The nanobody studied here covers a patch of a LysR family transcriptional regulator substrate-binding protein from Cohnella sp., where helices, loops and a strand bring hydrophobic side chains together with polar and charged ones. Every structure and every statement about binding below comes from computation, not experiment.

Target sequence: MPLYTEEFAVAVSRSSEWSAHSHIYLKELKDLSLVLFPNNHHCRKLINSYCEDQGFDLKPVIETSAMISLKRLVKNNIGGTVLPRTVLQTWDDRYYHIVSLVEPTPERDIGIVYRSDKFLGQAGKRFISSVQERFK

Starting nanobody sequence: EVQLVESGGGLVQPGGSLRLSCAASGRTFGIIAMGWFRQAPGQEREFVALIFRDAGSTDYSDSAKGRFTISRDNAKNTVYLQMNSLKPEDTGVYFCAAFVYGTKIKAYWGQGTQVTVSS

Computed backbone of the complex, before any changes:
């Protein structure tokens, strides 16, 4: 069974100054106006850990736990956001633009039975390790 | 610096109406949008409504559409939220926000006004 990596990217409004960029370096996230999930959300925790490794913390304009509110604020160009590319690709590209996040690209591993933004049990951890060994 | 003062909150029965006001003062010339957010006990602040200064365009949360109307008086740097057909789930502290243009957008918040909808 394949193991694949789910990368994170930045979504911005088409009207954002950042929409013309081919990519955004991770360290540049501190320079963006951001709308993010709160610190207890799994996607937020992952992005926080990457930024901490680079020596900075994110300070969003607004935090919201509702995806619908987050999307509206991004659409209205209050800020960009950072989410899995597979989530962002479902957003209407008339209003949103996805910008690659690089050096490093935040990633999570996706197994066939769970998502990394969900609780992972011990059995699931052993299964993922076994699959990773086969795909090295 | 922008200061925001909310008013108009209170206790109301389900089905009732309230009109919230938010007056902005200080360095208001950089404000590009103003809006309302609410926070119920034990929850994060959630978006309610937004109005842009220049074009006057508005946006609403799904729960607010059809019941709430955001409007503004640019001469007074004041925004209003007319809340009709209020429900118990509308209960919370309503915060006014102003978004100021710059290198990064900065949000300024008021102290909040309590809205309680109970039978």
């Amino acid at each position: 069974m394949p193991l694949y990596t789910e990368e994170f990217a930045v979504a911005v409004s088409r009207s954002s100054e950042w929409s013309a960029h081919s990519h955004i370096y991770l360290k540049e996230l501190k320079d963006l106006s951001l709308v993010l999930f709160p610190n207890n959300h799994h996607c937020r925790k992952l992005i926080n850990s990457y930024c901490e490794d680079q020596g900075f913390d994110l300070k969003p304009v607004i935090e919201t736990s509702a995806m619908i509110s987050l999307k509206r604020l991004v659409k209205n160009n209050i800020g960009g956001t950072v989410l899995p590319r597979t989530v962002l690709q479902t957003w209407d590209d008339r209003y949103y633009h996805i910008v690659s996040l690089v050096e490093p690209t935040p990633e999570r591993d996706i197994g066939i039975v769970y998502r990394s933004d969900k609780f992972l049990g011990q059995a699931g951890k052993r299964f993922i390790s076994s699959v990773q060994e086969r795909f090295k | 610096e922008v200061q925001l003062v909310e008013s108009g909150g209170g206790l109301v029965q389900p089905g009732g109406s309230l009109r919230l006001s938010c007056a902005a003062s200080g360095r208001t010339f950089g404000i590009i949008a103003m809006g309302w957010f609410r926070q119920a006990p034990g929850q994060e602040r959630e978006f309610v409504a937004l109005i842009f200064r220049d074009a006057g365009s508005t946006d609403y949360s799904d729960s607010a559409k059809g019941r709430f109307t955001i409007s503004r008086d640019n001469a007074k740097n004041t925004v209003y939220l007319q809340m009709n057909s209020l429900k118990p789930e509308d209960t919370g502290v309503y915060f006014c926000a102003a978004f100021v243009y710059g290198t990064k957008i900065k949000a300024y918040w008021g102290q909040g006004t309590q809205v309680t909808v109970s039978s």

Numbering runs sequentially along each chain rather than following an antibody scheme. Every change is made in the nanobody, and each variant is compared with the reference, the best design up to that point.

At the start, the binder's framework residues Phe37, Phe47 and Trp109 rest against target Ile62, Ser69, Arg72 and Leu73. Binder Asp62 forms a salt bridge with that arginine, and the backbone of binder Tyr60 hydrogen-bonds to it. CDR2 and CDR3 supply further contacts.

What does K104D, a charge reversal in CDR3, do to binding?

Result: The variant is predicted to bind far worse, with no reliable pose. Lys104 hydrogen-bonds to the backbone of target Lys30 and lies against Asp31 and Leu32. Aspartate is shorter, cannot donate that bond and may be repelled by Asp31.

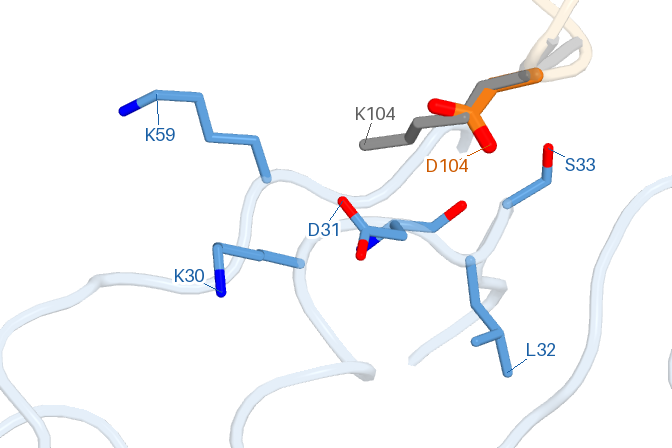
K104D is overlaid on the reference pose near target Lys30, Asp31, Leu32, Ser33 and Lys59, with the old side chain gray, the new one orange and target residues blue. Only one of the repeated predictions is pictured each time, with dashes for its possible hydrogen bonds; the text goes by what most predictions agree on, which may be fewer bonds.

How does D59E, which lengthens an acidic side chain in CDR2, compare?

Result: It comes out far behind in the prediction. Binder Asp59 makes a salt bridge with target Arg72 and a hydrogen bond to Asn76. Glutamate keeps the charge, yet the complex cannot be modelled confidently, suggesting that reach matters too.

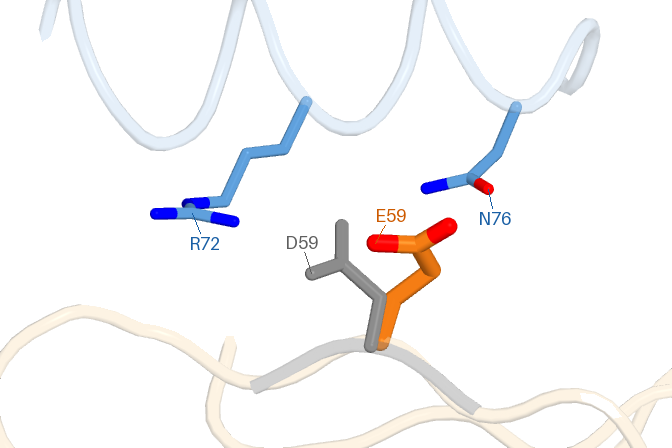
D59E is overlaid on the reference pose beside target Arg72 and Asn76.

What follows when F52I replaces a CDR2 ring with a branched side chain?

Result: The change is predicted to strengthen binding, and this variant becomes the reference. Phe52 packs against target Asn76, whereas isoleucine only grazes it. The contacts do not explain the gain, though a smaller residue may let its neighbors settle more easily.

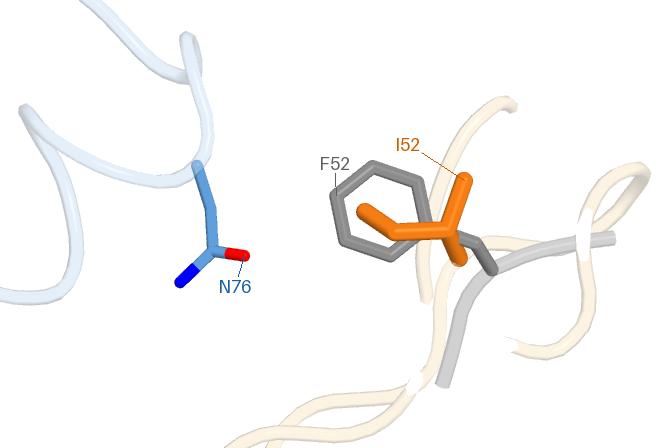
F52I is shown beside target Asn76.

What is the effect of L50F, also in CDR2?

Result: This is computed to be strongly unfavorable, and no dependable pose emerges. Leu50 nestles against target Asn76 and Ile78. Phenylalanine is also hydrophobic, but its rigid ring probably needs more room than the site offers.

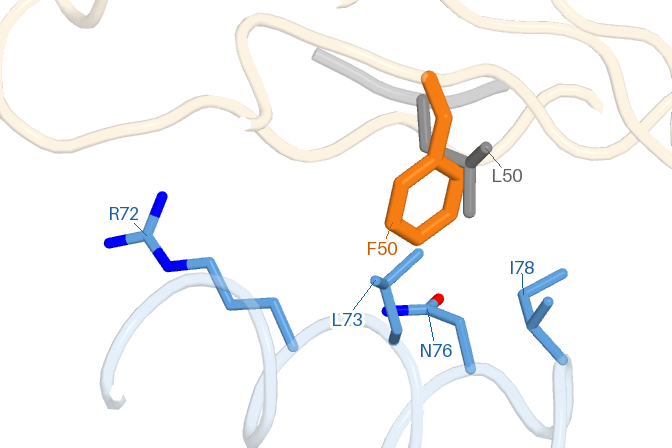
L50F is shown with target Arg72, Leu73, Asn76 and Ile78.

How does the design respond to I32Y in CDR1?

Result: It is predicted to bind far better, and the new reference carries both F52I and I32Y. Binder Ile32 has no consistent contact with the target. Tyrosine hydrogen-bonds to the backbone of target Asn76 and packs against Asn77 and Ile78, plausibly because it combines a long reach, a flat ring and a hydroxyl.

Elsewhere, framework Glu44 gains hydrogen bonds to the side chain and backbone of target Ser65, and binder Lys65 no longer sits close to the like charge of target Arg72.

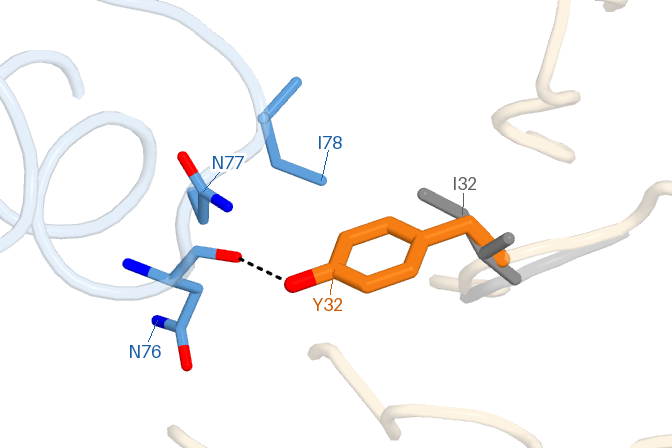
I32Y is shown with target Asn76, Asn77 and Ile78.

What happens when F99V shrinks a hydrophobic residue in CDR3?

Result: Binding is predicted to weaken greatly, leaving the pose uncertain. Phe99 covers target Val61 and Ile78, and valine is probably too short to span this nonpolar surface.

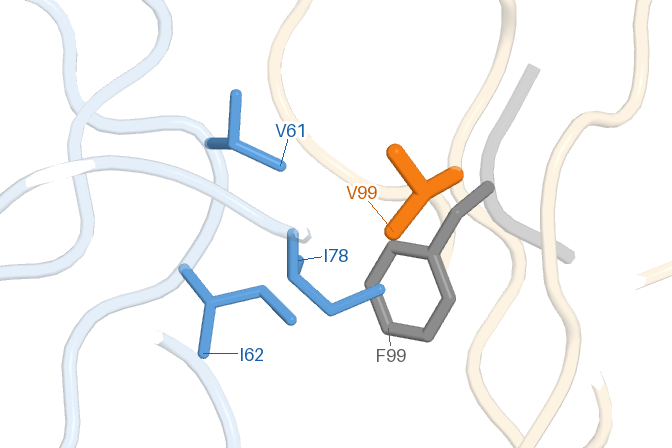
F99V is shown with target Val61, Ile62 and Ile78.

Where does A33T, in CDR1, leave the design?

Result: It falls far behind in the prediction. Both alanine and threonine only brush target Ile78, but neighboring binder Tyr32 loses its hydrogen bond to Asn76 and its packing on Ile78. Binder Glu44 also loses its bond to the backbone of target Ser65, while binder Ile105 gains packing on target Ser33. The added bulk seems to shift the tyrosine's fit.

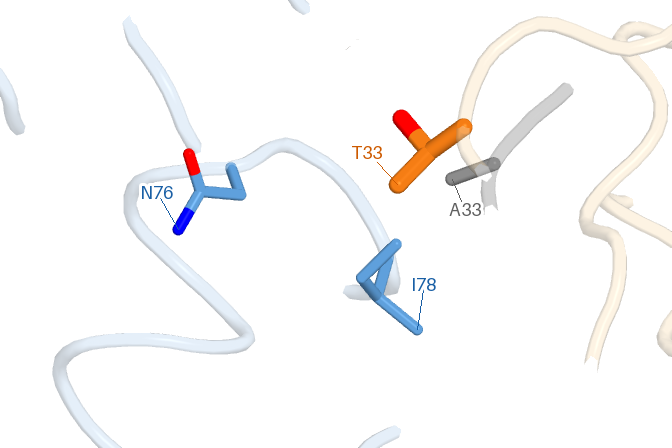
A33T is shown with target Asn76 and Ile78.

What does A107W, a much larger side chain in CDR3, bring?

Result: The variant is predicted to bind much worse and has no trustworthy pose. Ala107 makes only glancing contact with target Val61. Such light contact need not mean spare room, and tryptophan may crowd the interface.

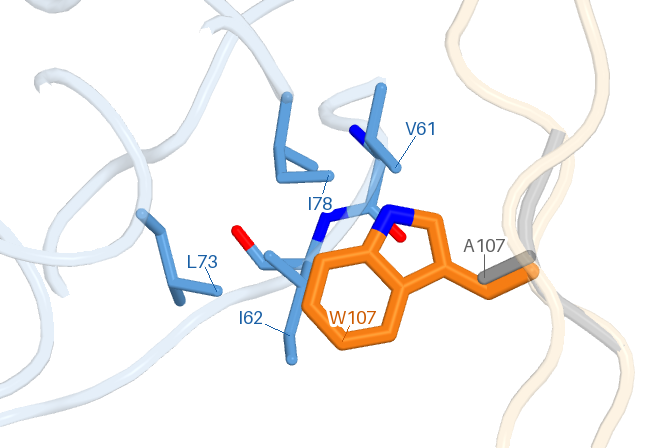
A107W is overlaid on the reference pose near target Val61, Ile62, Leu73 and Ile78.

How does F99Y, which adds a hydroxyl to the CDR3 ring, fare?

Result: The addition is computed to be highly unfavorable, with no confident placement of the binder. Against target Val61 and Ile78, the hydroxyl may lack space or a hydrogen-bond partner. Together with the valine result, this suggests a need for a large, wholly nonpolar side chain.

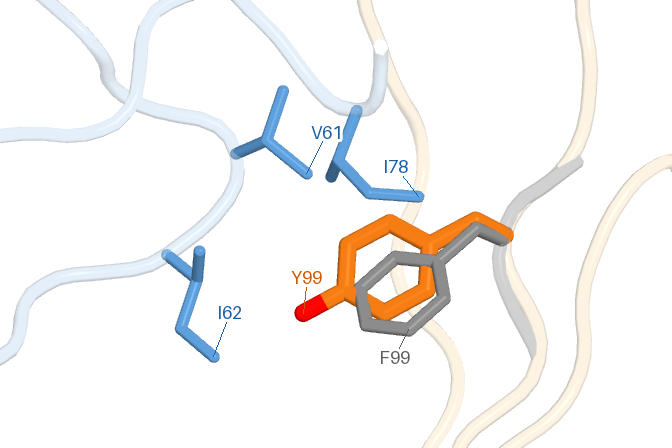
F99Y is overlaid on the reference pose near target Val61, Ile62 and Ile78.

What comes of D59R in CDR2?

Result: It is predicted to weaken binding sharply, and the pose is unresolved. A long, positive side chain replaces the aspartate that pairs with target Arg72 and bonds to Asn76, probably turning attraction into repulsion.

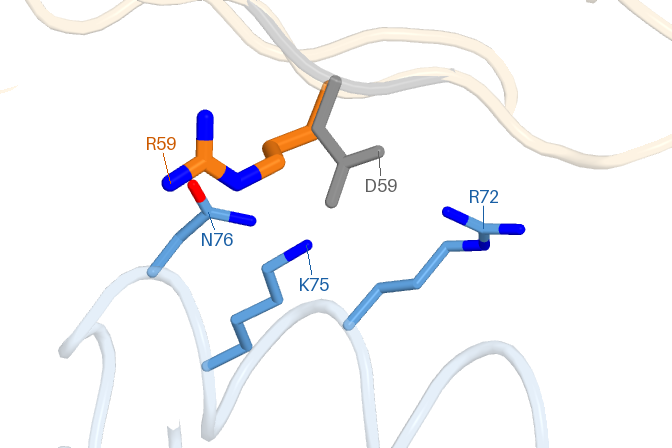
D59R is overlaid on the reference pose near target Arg72, Lys75 and Asn76.

What difference does I105L, which moves a branch point in CDR3, make?

Result: Predicted binding is about the same, so the reference keeps isoleucine. Both residues pack against target Val61 and Ile78 and bond to target Ser33 through their backbone, an interaction that depends little on side-chain shape. Binder Lys65 again approaches target Arg72, without an evident net cost.

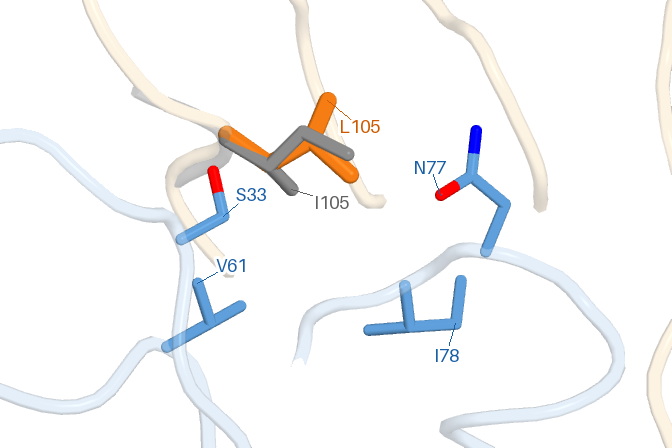
I105L is shown with target Ser33, Val61, Asn77 and Ile78.

How does I52R, which puts a charge at this CDR2 position, perform?

Result: The prediction places it far behind. Isoleucine skims target Asn76, and arginine does little more, lightly touching Lys75 and Asn76. Binder Phe99 gains packing on target Ile62, but binder Glu44 loses both bonds to target Ser65. A bulky positive group near Lys75 may unsettle the fit.

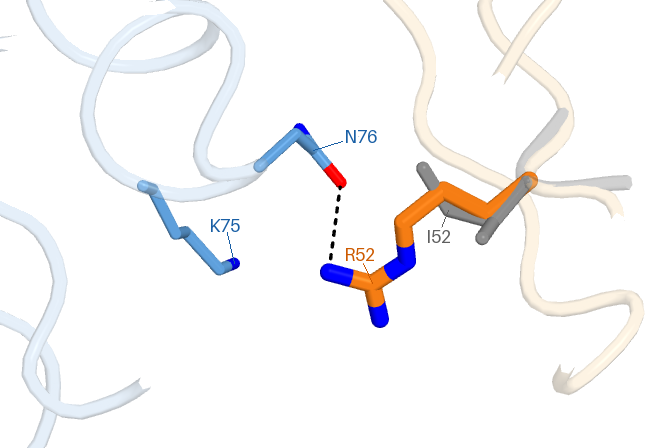
I52R is shown with target Lys75 and Asn76.

What happens with Y32Q, which puts an amide in place of the CDR1 ring?

Result: This variant is predicted to bind far worse. Glutamine keeps none of tyrosine's steady contacts with target Asn76, Asn77 and Ile78, and binder Glu44 loses its bond to the backbone of target Ser65. The ability to hydrogen-bond is apparently not enough here.

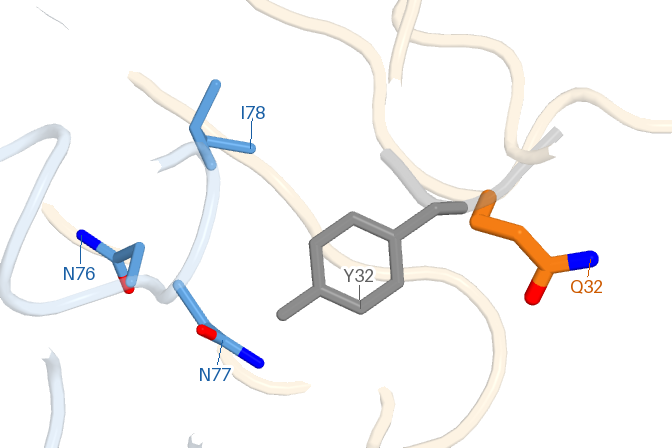
Y32Q is shown with target Asn76, Asn77 and Ile78.

What does L50Y do in CDR2?

Result: It is computed to be very unfavorable and yields no reliable pose. Like phenylalanine, tyrosine puts a ring where leucine fits against target Asn76 and Ile78, so bulk or shape is the likely shared problem.

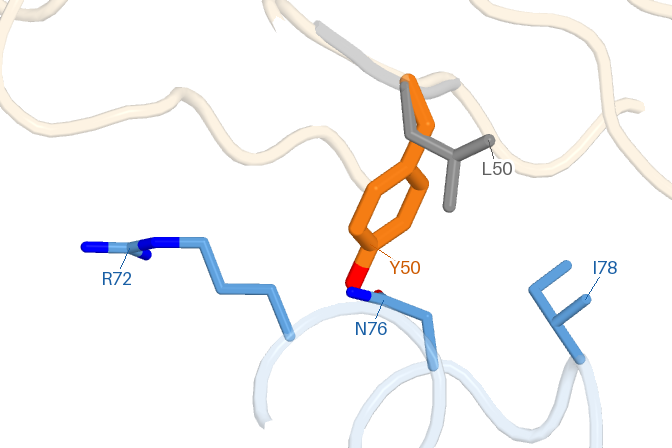
L50Y is overlaid on the reference pose near target Arg72, Asn76 and Ile78.

How does Y32V, with a small hydrophobic residue in CDR1, compare?

Result: Valine is predicted to weaken binding greatly. Like the original isoleucine, it makes no lasting target contact, probably because it cannot reach the Asn76 to Ile78 stretch that tyrosine engages.

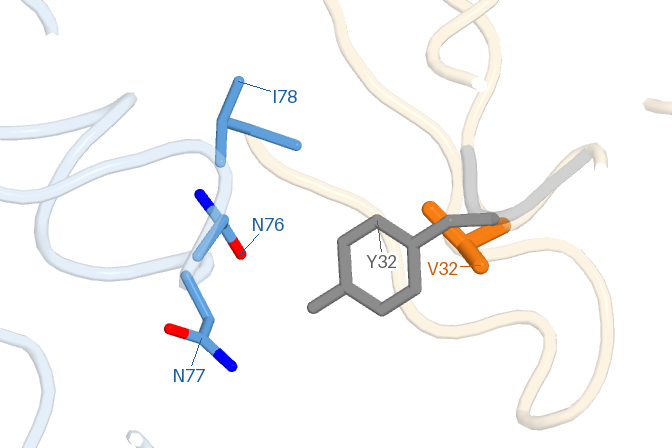
Y32V is shown with target Asn76, Asn77 and Ile78.

What does D59E do now that the reference carries F52I and I32Y?

Result: Again it comes out far behind in the prediction, without a dependable pose. Aspartate still links target Arg72 and Asn76 in this reference, and the improvements elsewhere do not appear to make a longer acid acceptable.

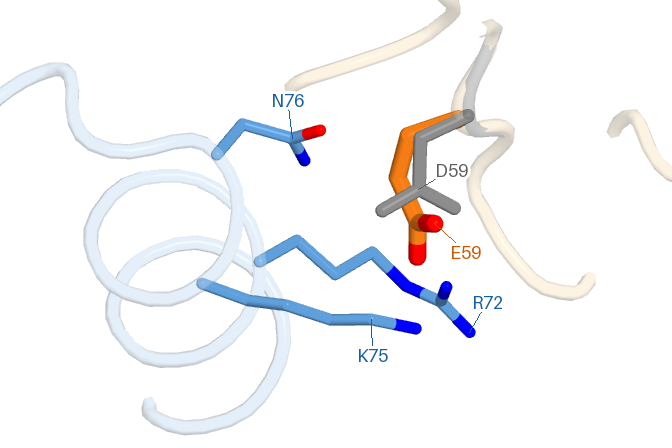
D59E is overlaid on the reference pose near target Arg72, Lys75 and Asn76.

What is the effect of D59S, which makes the same position small and neutral?

Result: Much weaker binding is predicted, and the pose is again uncertain. Serine could hydrogen-bond to target Asn76 in principle, but cannot form a salt bridge with Arg72. The substitutions here suggest that aspartate's charge and length both matter.

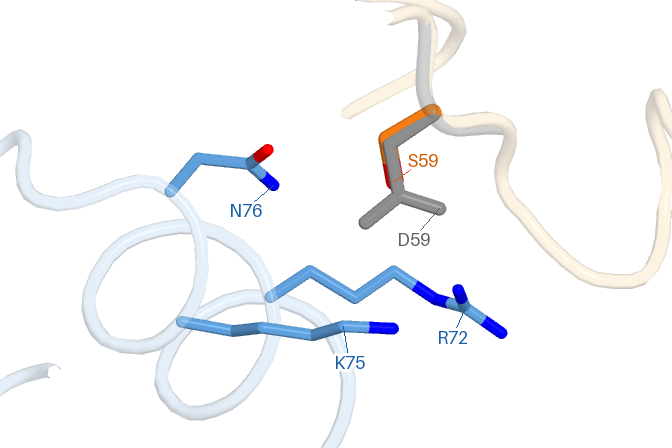
D59S is overlaid on the reference pose near target Arg72, Lys75 and Asn76.

Where does Y32E, an acid in CDR1, stand?

Result: It is predicted to bind far worse. Glutamate holds none of tyrosine's contacts and, in its charged form, cannot donate a hydrogen bond to the backbone of target Asn76. Binder Glu44 loses its bond to the backbone of target Ser65, and Lys104 its packing on target Leu32. Binder Lys65 nears target Arg72, while Ile105 gains packing on target Ser33.

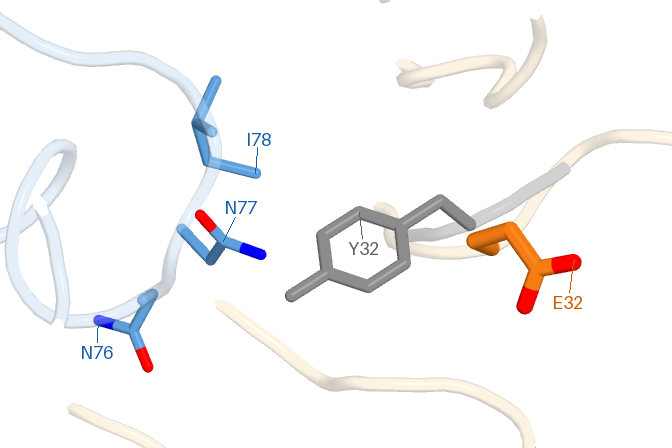
Y32E is shown with target Asn76, Asn77 and Ile78.

The best design overall carries F52I and I32Y. It is predicted to bind far better than the starting nanobody, and its interface is modelled with confidence.

Final sequence: EVQLVESGGGLVQPGGSLRLSCAASGRTFGIYAMGWFRQAPGQEREFVALIIRDAGSTDYSDSAKGRFTISRDNAKNTVYLQMNSLKPEDTGVYFCAAFVYGTKIKAYWGQGTQVTVSS

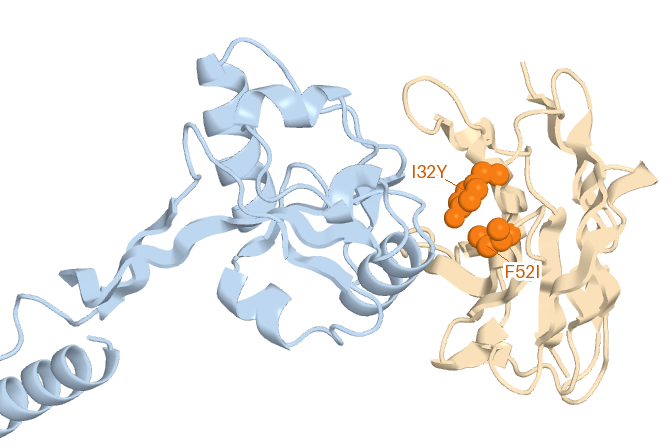
The final complex is shown with the target pale blue, the binder pale orange and the side chains that differ from the start as orange spheres.

On this target, the predictions favor closely fitted nonpolar side chains around Val61 and Ile78: phenylalanine at binder position 99, leucine at 50, and isoleucine or leucine at 105. They favor tyrosine at binder position 32 to reach target Asn76 through Ile78, aspartate at 59 to engage target Arg72 and Asn76, and lysine at 104 beside target Lys30 and Asp31. Binder Phe37, Glu44, Phe47, Tyr60, Asp62 and Trp109 add framework contacts, though none is tested by a change.

The predictions also favor modest bulk next to these contacts, with alanine at binder positions 33 and 107 and isoleucine at 52. They argue against rings at 50, a smaller or hydroxyl-bearing residue at 99, an acid at 104, arginine at 52 or 59, and even a slightly longer acid at 59.